# Shaping an antibody against a head-closure protein

The starting design is an antibody Fv that rests mainly on its heavy chain (HC) CDR-H2, the adjoining framework, and its light chain (LC) CDR-L3. Its target is a head-closure protein. All structures and binding outcomes here are computed, not measured.

Target: MAVKQYPYKLKALIHSEGYFDQSTAEWTGGTSEWVDFGFCRDEGSTSKKQTEDGEFYIQTSVIYAPKSIKNIDKGTKVQVWDGDALRLEGNVVNFVKDQLHARIWL

Starting design: VH: QVQLVQSGAEVKKPGASVKVSCKASGYTLTDYITNWVRQATGQGLEWMGGMYPSIGLKGYAQKFQGRVTMTTNTAISTAYMELSSLRSEDTAVYYCVRQDPYDDDDEYVNRFDPWGQGTLVTVSS VL: QSVLTQPPSASGTPGQRVTISCSGSSSFMSSSYVSWYQQLPGTAPKLLIYSNNKRASGVPDRFSGSKSGTSASLAIGGLQSEDEADYYCAATDIGRLLPYVFGGGTRLTVL

In silico complex, binder last:
């Protein structure tokens, strides 16, 4: 009996062939293309946060992928697909590799 | 042994093009970012651009817009930088350098190691 | 002009500690990792420090790096005559992989 650890597809919008102005620290030009980054699994989570004003809940999305995944820039738009169904779209807030997985927060 | 070996020195006339090669050994070229950095005599280091073939990423310094192209031939583990419409101020030593992408234990994105030996390009009439 | 600023020169005597600064805008520095390179005359640059404060393999522990706010620093303790070289800071945005920005360089003289 096989259970897919990474049942979905991860795509990232990669901007390439651009020009960087080192005096303004800004990119110009180039094109963007959706690039297949392999298989993944997205999970939502809700965390409780305590503040002086009381407690509230923060929702986050986390994408898990194999450690072999190539790096994805902070701010990169990504999508998670189940076949033809879009599950999730967002911009990368953090990208971390650990002992078992790469983890991508949105 | 991780190593980058560049093509030999070139002398060019203004308006010509130059294509510098950079042969990688001891690692898989497409798993790393290859950057090109130049240095005119008595001047500082100047980033020209870089590419990461595994994800199709390329970027160039705006100063070289329209004149620079970076490519690879993965079959022979070689990166190339081509600079066209050469001017006398393009006289410089041109370096290729490996940039280690992020891995799961350390941050390597700003680790430029190793450097090629450099290729002197002289542009004179 | 580079977004990273270094003093054009620095000096010290053998045994002293010398610090070379590298500064940039608050927004750029807060989102960047800084590295440091040594360039001896007539040679390719050599990596000293990466990821703000990590020494490259084979670099003596008298070389150290730090980053705080809008500034990064390379410190060289126990200064030796062979430390006379040009030193460059460089930075790239955390997680973007490109671009790679160099400071203007600092020429260190050992008196």
């Amino acid at each position: 009996m096989a259970v897919k650890q990474y049942p979905y597809k991860l795509k990232a919008l990669i901007h390439s062939e651009g020009y960087f102005d080192q005096s303004t620290a800004e990119w110009t030009g180039g094109t963007s293309e959706w690039v297949d980054f392999g298989f993944c699994r997205d999970e939502g989570s809700t965390s409780k946060k305590q503040t002086e004003d009381g407690e509230f809940y923060i929702q986050t999305s986390v994408i898990y992928a194999p450690k072999s995944i190539k790096n994805i820039d902070k701010g990169t738009k990504v999508q998670v697909w189940d076949g033809d169904a879009l599950r999730l779209e967002g911009n990368v807030v953090n990208f971390v590799k650990d002992q078992l997985h790469a983890r991508i927060w949105l | 042994q991780v190593q980058l070996v560049q093509s030999g020195a070139e002398v060019k006339k203004p308006g010509a093009s130059v294509k510098v090669s950079c042969k990688a050994s001891g690692y898989t070229l497409t798993d790393y970012i290859t950057n090109w950095v130049r240095q005119a005599t008595g001047q500082g280091l100047e980033w020209m651009g870089g590419m990461y073939p595994s994800i199709g990423l390329k970027g160039y310094a705006q100063k070289f817009q329209g004149r620079v192209t970076m490519t690879t031939n993965t079959a022979i583990s070689t990166a190339y930088m081509e600079l066209s419409s050469l001017r006398s101020e393009d006289t410089a030593v041109y370096y290729c350098v490996r940039q280690d992408p992020y891995d799961d234990d350390d941050e390597y994105v700003n680790r430029f190691d190793p450097w090629g030996q450099g290729t002197l390009v002289t542009v004179s009439s | 002009q580079s977004v990273l600023t270094q003093p054009p020169s620095a000096s010290g005597t053998p045994g002293q500690r010398v610090t070379i600064s590298c500064s940039g805008s608050s927004s750029f520095m807060s989102s960047s990792y800084v590295s440091w390179y040594q360039q001896l005359p007539g040679t390719a640059p050599k990596l000293l420090i990466y990821s703000n404060n990590k020494r490259a393999s084979g670099v003596p522990d008298r070389f150290s790096g730090s980053k705080s706010g809008t500034s990064a620093s390379l410190a060289i303790g126990g200064l030796q005559s062979e430390d006379e070289a040009d030193y460059y800071c460089a930075a790239t945005d955390i997680g973007r992989l490109l671009p790679y920005v160099f400071g203007g360089g600092t020429r260190l003289t050992v008196l």

Numbering runs sequentially along each chain, and residues without HC or LC belong to the target. HC Lys58, Tyr60 and Gln62 form backbone hydrogen bonds along the target's Glu17 to Phe20 stretch. CDR-L3 covers Phe20 and Trp27 and, with CDR-H3, reaches the loop from Lys70 to Lys74. Each trial is compared with the parent, the best design so far.

## Trial 1: HC L57M

Q: HC Leu57, in CDR-H2, grazes the strand residues Ile14, His15 and Ser16. What does L57M do to the predicted strength of the complex?

A: Weakens it, so the parent stays. The variant cannot be placed reliably, leaving the cause uncertain. Leucine's branched shape may suit this spot better than flexible methionine.

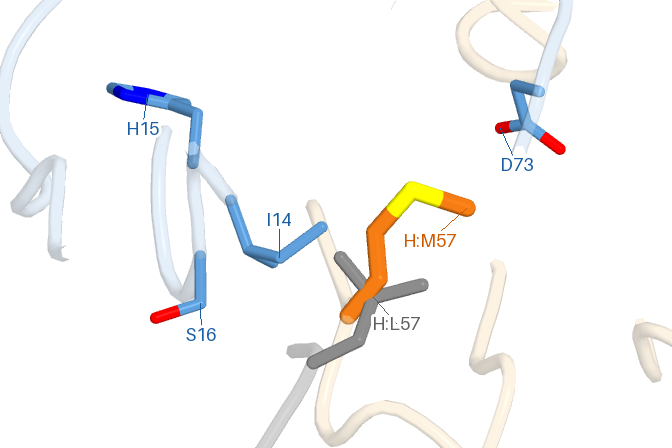
HC L57M near Ile14, His15 and Ser16, with the old side chain gray, the new one orange and target residues blue. Throughout, dashed lines are the polar contacts of just the one model drawn; the discussion ignores those that don't recur across predictions.

## Trial 2: HC D31L and LC R96E

Q: HC Asp31, in CDR-H1, forms a salt bridge with Lys70. LC Arg96, in CDR-L3, rests against Asp73 and hydrogen-bonds to it through its backbone. Do D31L and R96E tend to improve or spoil predicted binding?

A: They tend to spoil it and are dropped. No dependable pose emerges. Leucine cannot keep the salt bridge, and glutamate could repel Asp73, so either might be responsible.

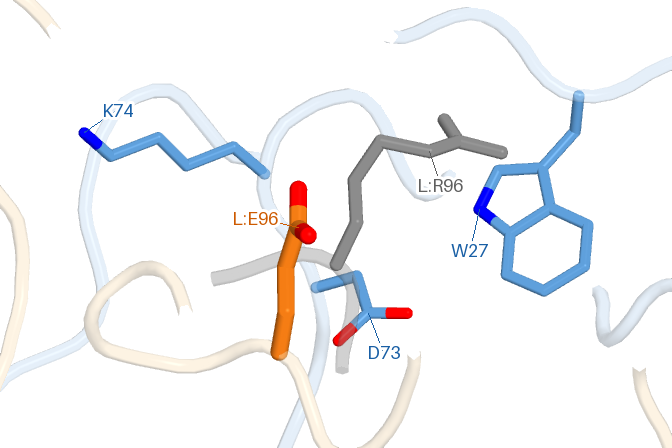
LC R96E with Trp27, Asp73 and Lys74.

## Trial 3: HC L57D

Q: HC Leu57 again lies lightly against Ile14, His15 and Ser16. Would L57D be expected to help or hurt the interaction?

A: Hurt, and leucine stays. The binding geometry is again unresolved. Since both an oily and a charged replacement fare worse, leucine's particular shape may matter.

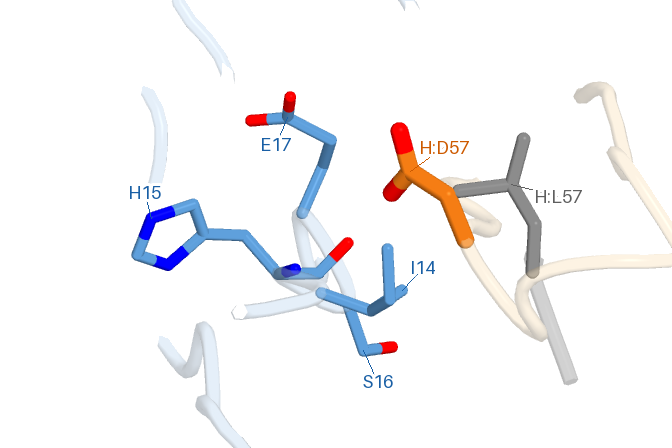
HC L57D with Ile14, His15, Ser16 and Glu17.

## Trial 4: HC Y102D and LC R96Q

Q: HC Tyr102, in CDR-H3, lies against Asn71, Phe95 and Lys97, while LC Arg96 meets Asp73. Would the Y102D and R96Q variant be predicted to bind better or worse than the parent?

A: Better, and it becomes the parent. HC Asp102 forms a salt bridge with Lys97. LC Gln96 still touches Asp73 and hydrogen-bonds to the Lys74 backbone, while the HC Pro101 backbone bonds to Asn71. These polar pairings plausibly help, though neither substitution can be credited alone.

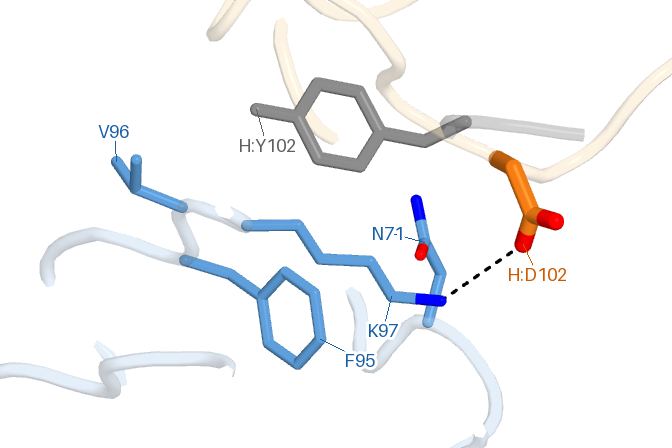
HC Y102D with Asn71, Phe95 and Lys97.

## Trial 5: LC L97S

Q: LC Leu97, in CDR-L3, leans on Asp73 and hydrogen-bonds to it through its backbone. What does L97S do to the predicted strength of the complex?

A: Strengthens it greatly, giving a new parent. LC Ser97 keeps the backbone bond and adds a side-chain bond to Asp73. A small hydroxyl group probably suits that carboxylate better than a bulky hydrocarbon. HC Tyr108 also engages Lys74, Phe95 and the Ile72 backbone, while LC Gln96 loses its contact with Asp73.

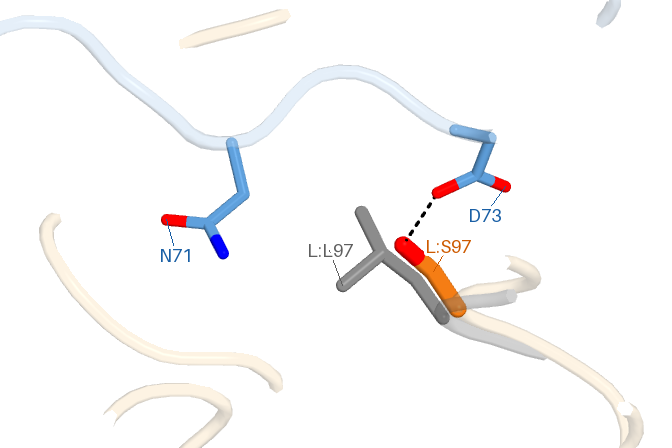
LC L97S with Asn71 and Asp73.

## Trial 6: HC K58H

Q: HC Lys58, in CDR-H2, lies along Glu17, forms a salt bridge with it, and makes backbone hydrogen bonds to Ser16 and Glu17. Does K58H tend to improve or spoil predicted binding?

A: It spoils it badly, so lysine stays. HC His58 keeps the packing and backbone bond with Glu17 but loses the salt bridge and the Ser16 bond. Shorter and mostly uncharged, histidine is probably a poor partner for this glutamate.

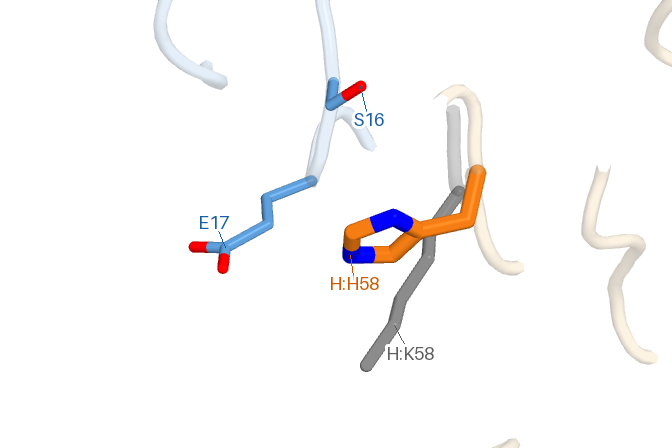
HC K58H with Ser16 and Glu17.

## Trial 7: LC L98I and P99L

Q: In CDR-L3, LC Leu98 sits against Trp27, and LC Pro99 against Phe20 and Trp27. Would L98I with P99L be expected to help or hurt the interaction?

A: Hurt, by a wide margin, and both are dropped. LC Leu99 still meets both rings, but LC Ile98 only brushes Trp27, and HC Tyr108 loses Phe95. Altered branching or the loss of proline's rigidity may disturb the fit, so hydrophobicity alone seems insufficient.

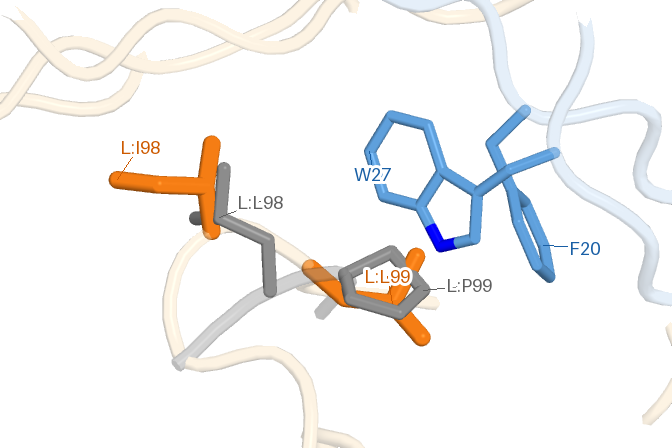
LC L98I and P99L with Phe20 and Trp27.

## Trial 8: HC P101V

Q: HC Pro101, in CDR-H3, rests against Asn71. Would the P101V variant be predicted to bind better or worse than the parent?

A: Worse, so proline stays. HC Val101 scarcely reaches Asn71, HC Tyr108 loses its bond to the Ile72 backbone, and LC Phe28 loses Ala25. In this parent, proline may help position CDR-H3.

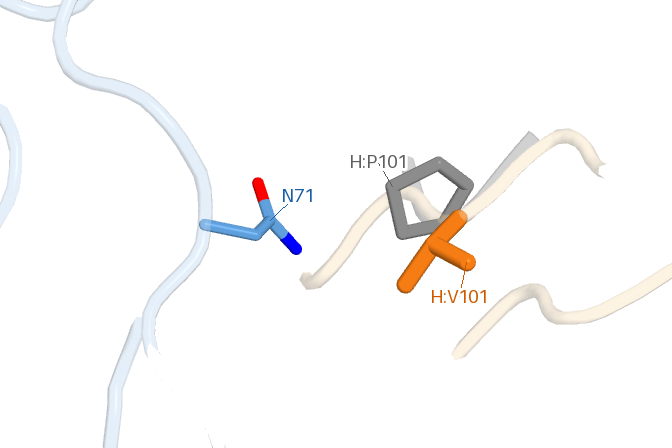
HC P101V with Asn71.

## Trial 9: HC E107Y and LC T92S

Q: Neither HC Glu107, in CDR-H3, nor LC Thr92, in CDR-L3, steadily touches the target. What do E107Y and T92S do to the predicted strength of the complex?

A: Nothing notable, and the parent stays. HC Tyr107 settles against the strand residues Asn94 and Phe95, and HC Asp102 gains a hydrogen bond to Asn71. LC Ser92 makes no lasting contact. The added contacts bring no clear net gain.

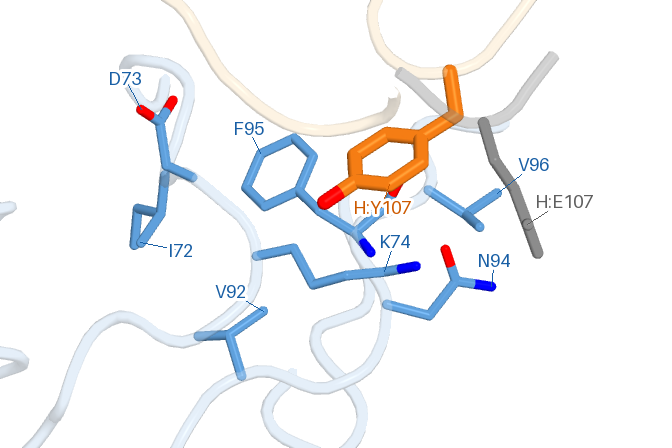
HC E107Y with Asp73, Asn94 and Phe95.

## Trial 10: HC E107Y and LC M29I, D93P and Y100W

Q: HC Glu107 has no steady target contact, nor do LC Met29 in CDR-L1 or LC Asp93 and Tyr100 in CDR-L3. Do E107Y, M29I, D93P and Y100W together tend to improve or spoil predicted binding?

A: They tend to improve it, and all are carried forward. HC Tyr107 now hydrogen-bonds to the Ile72 and Asp73 backbone and lies against Asp73 and Phe95. The new LC residues make no steady contact but may shape the loops. Given trial 9, the tyrosine cannot take sole credit.

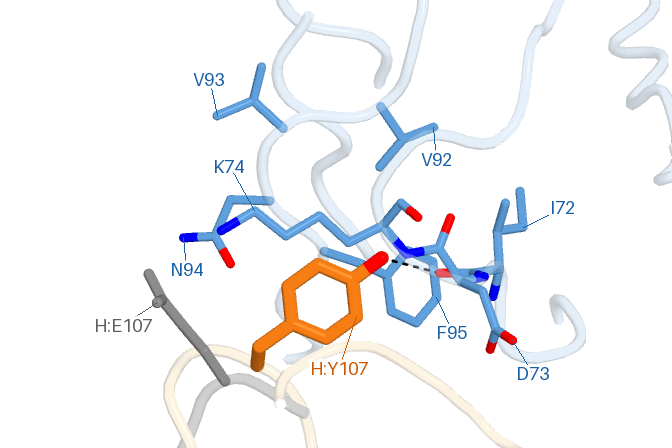
HC E107Y with Ile72, Asp73 and Phe95.

## Trial 11: LC A56P

Q: LC Ala56, in CDR-L2, has no persistent contact with the target. Would A56P be expected to help or hurt the interaction?

A: Neither, really, so alanine stays. HC Tyr108 picks up a contact with Ile72, but LC Pro56 remains away from the target, which probably explains the indifference.

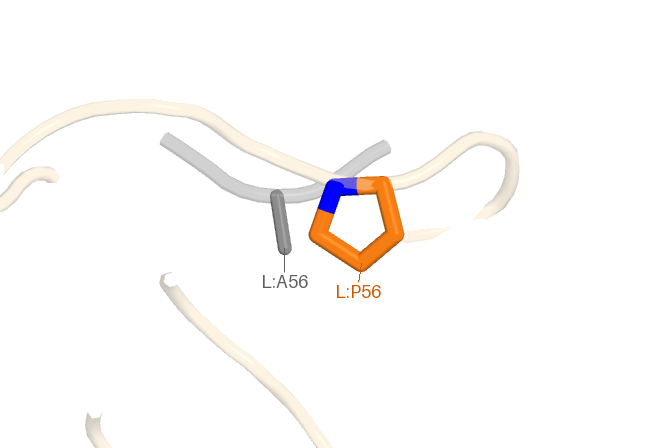
LC A56P, with no target residue close enough to draw.

## Trial 12: HC P101V and LC S31D

Q: In the current parent, HC Pro101 only skims Asn71, and LC Ser31, in CDR-L1, has no steady contact. Would the P101V and S31D variant be predicted to bind better or worse?

A: About the same, and neither is kept. HC Val101 touches Asn71 and bonds to it through its backbone, while LC Asp31 finds no partner. The contrast with trial 8 could reflect either the changed parent or S31D.

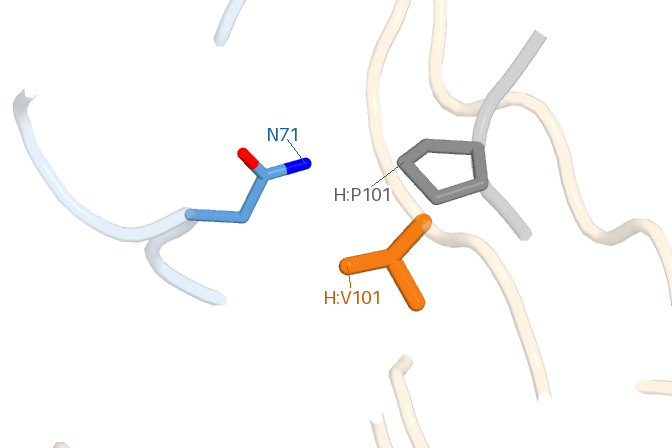
HC P101V with Asn71.

## Trial 13: HC I55M and LC F28Y, S97K and L98R

Q: HC Ile55, in CDR-H2, lies against Phe37 and Lys70, and LC Phe28, in CDR-L1, against Ala25. LC Ser97 hydrogen-bonds to Asp73, and LC Leu98 meets Trp27. What do I55M, F28Y, S97K and L98R do to the predicted strength of the complex?

A: Weaken it sharply, and all are dropped. No trustworthy pose remains, so blame cannot be assigned. Long, charged side chains may fit poorly where serine and leucine sat in CDR-L3.

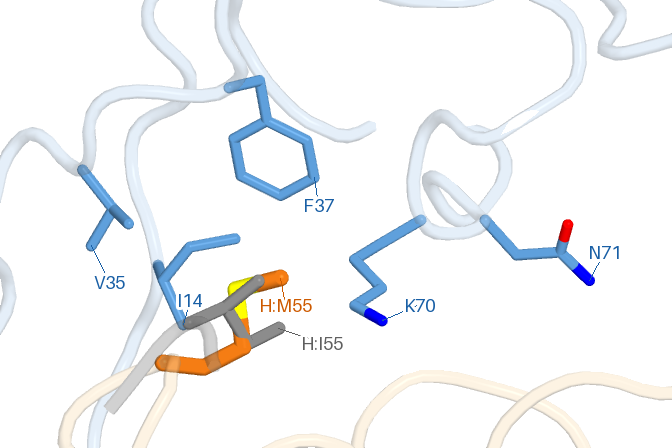
HC I55M with Ile14, Phe37 and Lys70.

## Trial 14: HC P101V

Q: HC Pro101 still makes only glancing contact with Asn71. Does P101V alone tend to improve or spoil predicted binding in this parent?

A: It seems to do neither, and proline stays. HC Val101 rests against Asn71, HC Tyr108 gains Ile72, and LC Gln96 regains Asp73, while HC Tyr107 loses Phe95. These shifts may offset each other. Valine's cost in trial 8 apparently depends on the surrounding sequence.

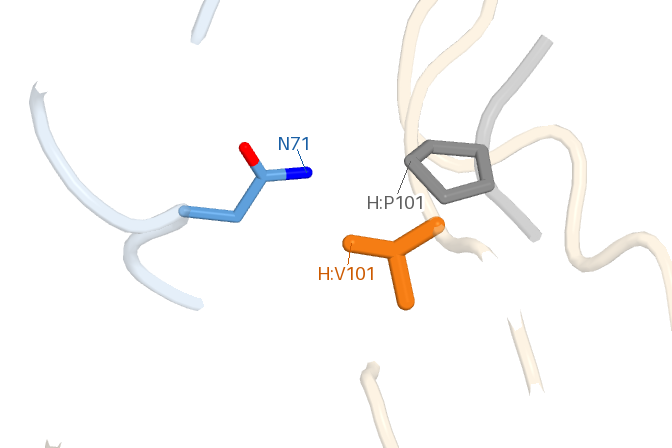
HC P101V with Asn71.

## What this target wants

The best design comes from trial 10 and is predicted to bind far better than the start, with a confidently modelled interface. It carries HC Y102D and E107Y, and LC M29I, D93P, R96Q, L97S and Y100W.

Best design: VH: QVQLVQSGAEVKKPGASVKVSCKASGYTLTDYITNWVRQATGQGLEWMGGMYPSIGLKGYAQKFQGRVTMTTNTAISTAYMELSSLRSEDTAVYYCVRQDPDDDDDYYVNRFDPWGQGTLVTVSS VL: QSVLTQPPSASGTPGQRVTISCSGSSSFISSSYVSWYQQLPGTAPKLLIYSNNKRASGVPDRFSGSKSGTSASLAIGGLQSEDEADYYCAATPIGQSLPWVFGGGTRLTVL

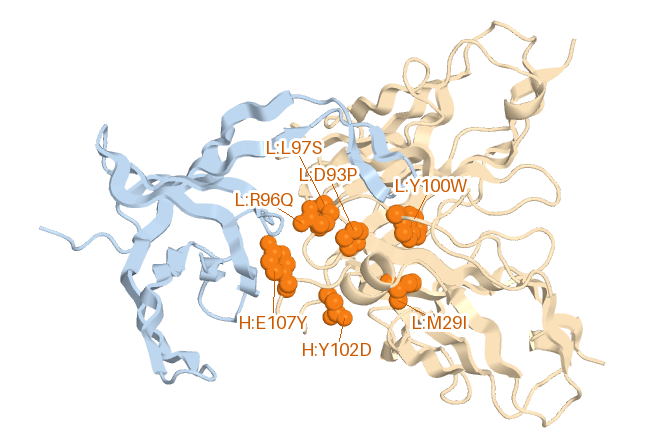
The whole complex, with the target pale blue, the binder pale orange and side chains that differ from the start as orange spheres.

Along the target's Ile14 to Phe20 stretch, the predictions favor leucine at HC 57 against Ile14 and a positively charged lysine at HC 58 for Glu17. Backbone bonds from HC Tyr60 and Gln62 persist beside them. Nearby, the best design keeps HC Asp31 paired with Lys70 and hydrophobic HC Ile55 against Phe37.

At the Asn71 to Lys74 loop, the predictions favor neutral hydrogen-bonding side chains, most clearly a small serine at LC 97 for Asp73. LC Gln96 bonds to the Lys74 backbone, and HC Tyr107 and Tyr108 bond to the loop while covering Phe95. The salt bridge from HC Asp102 is not evident in the best design, so it may be dispensable. Over Trp27 and Phe20, the favored fit is nonpolar, with LC Leu98 and Pro99.

The predictions argue against methionine or aspartate at HC 57, histidine at HC 58, and replacing LC Leu98 and Pro99 together. With less certainty, because other substitutions came along, they also discourage removing the acid at HC 31, adding one at LC 96, and placing long basic side chains at LC 97 and 98.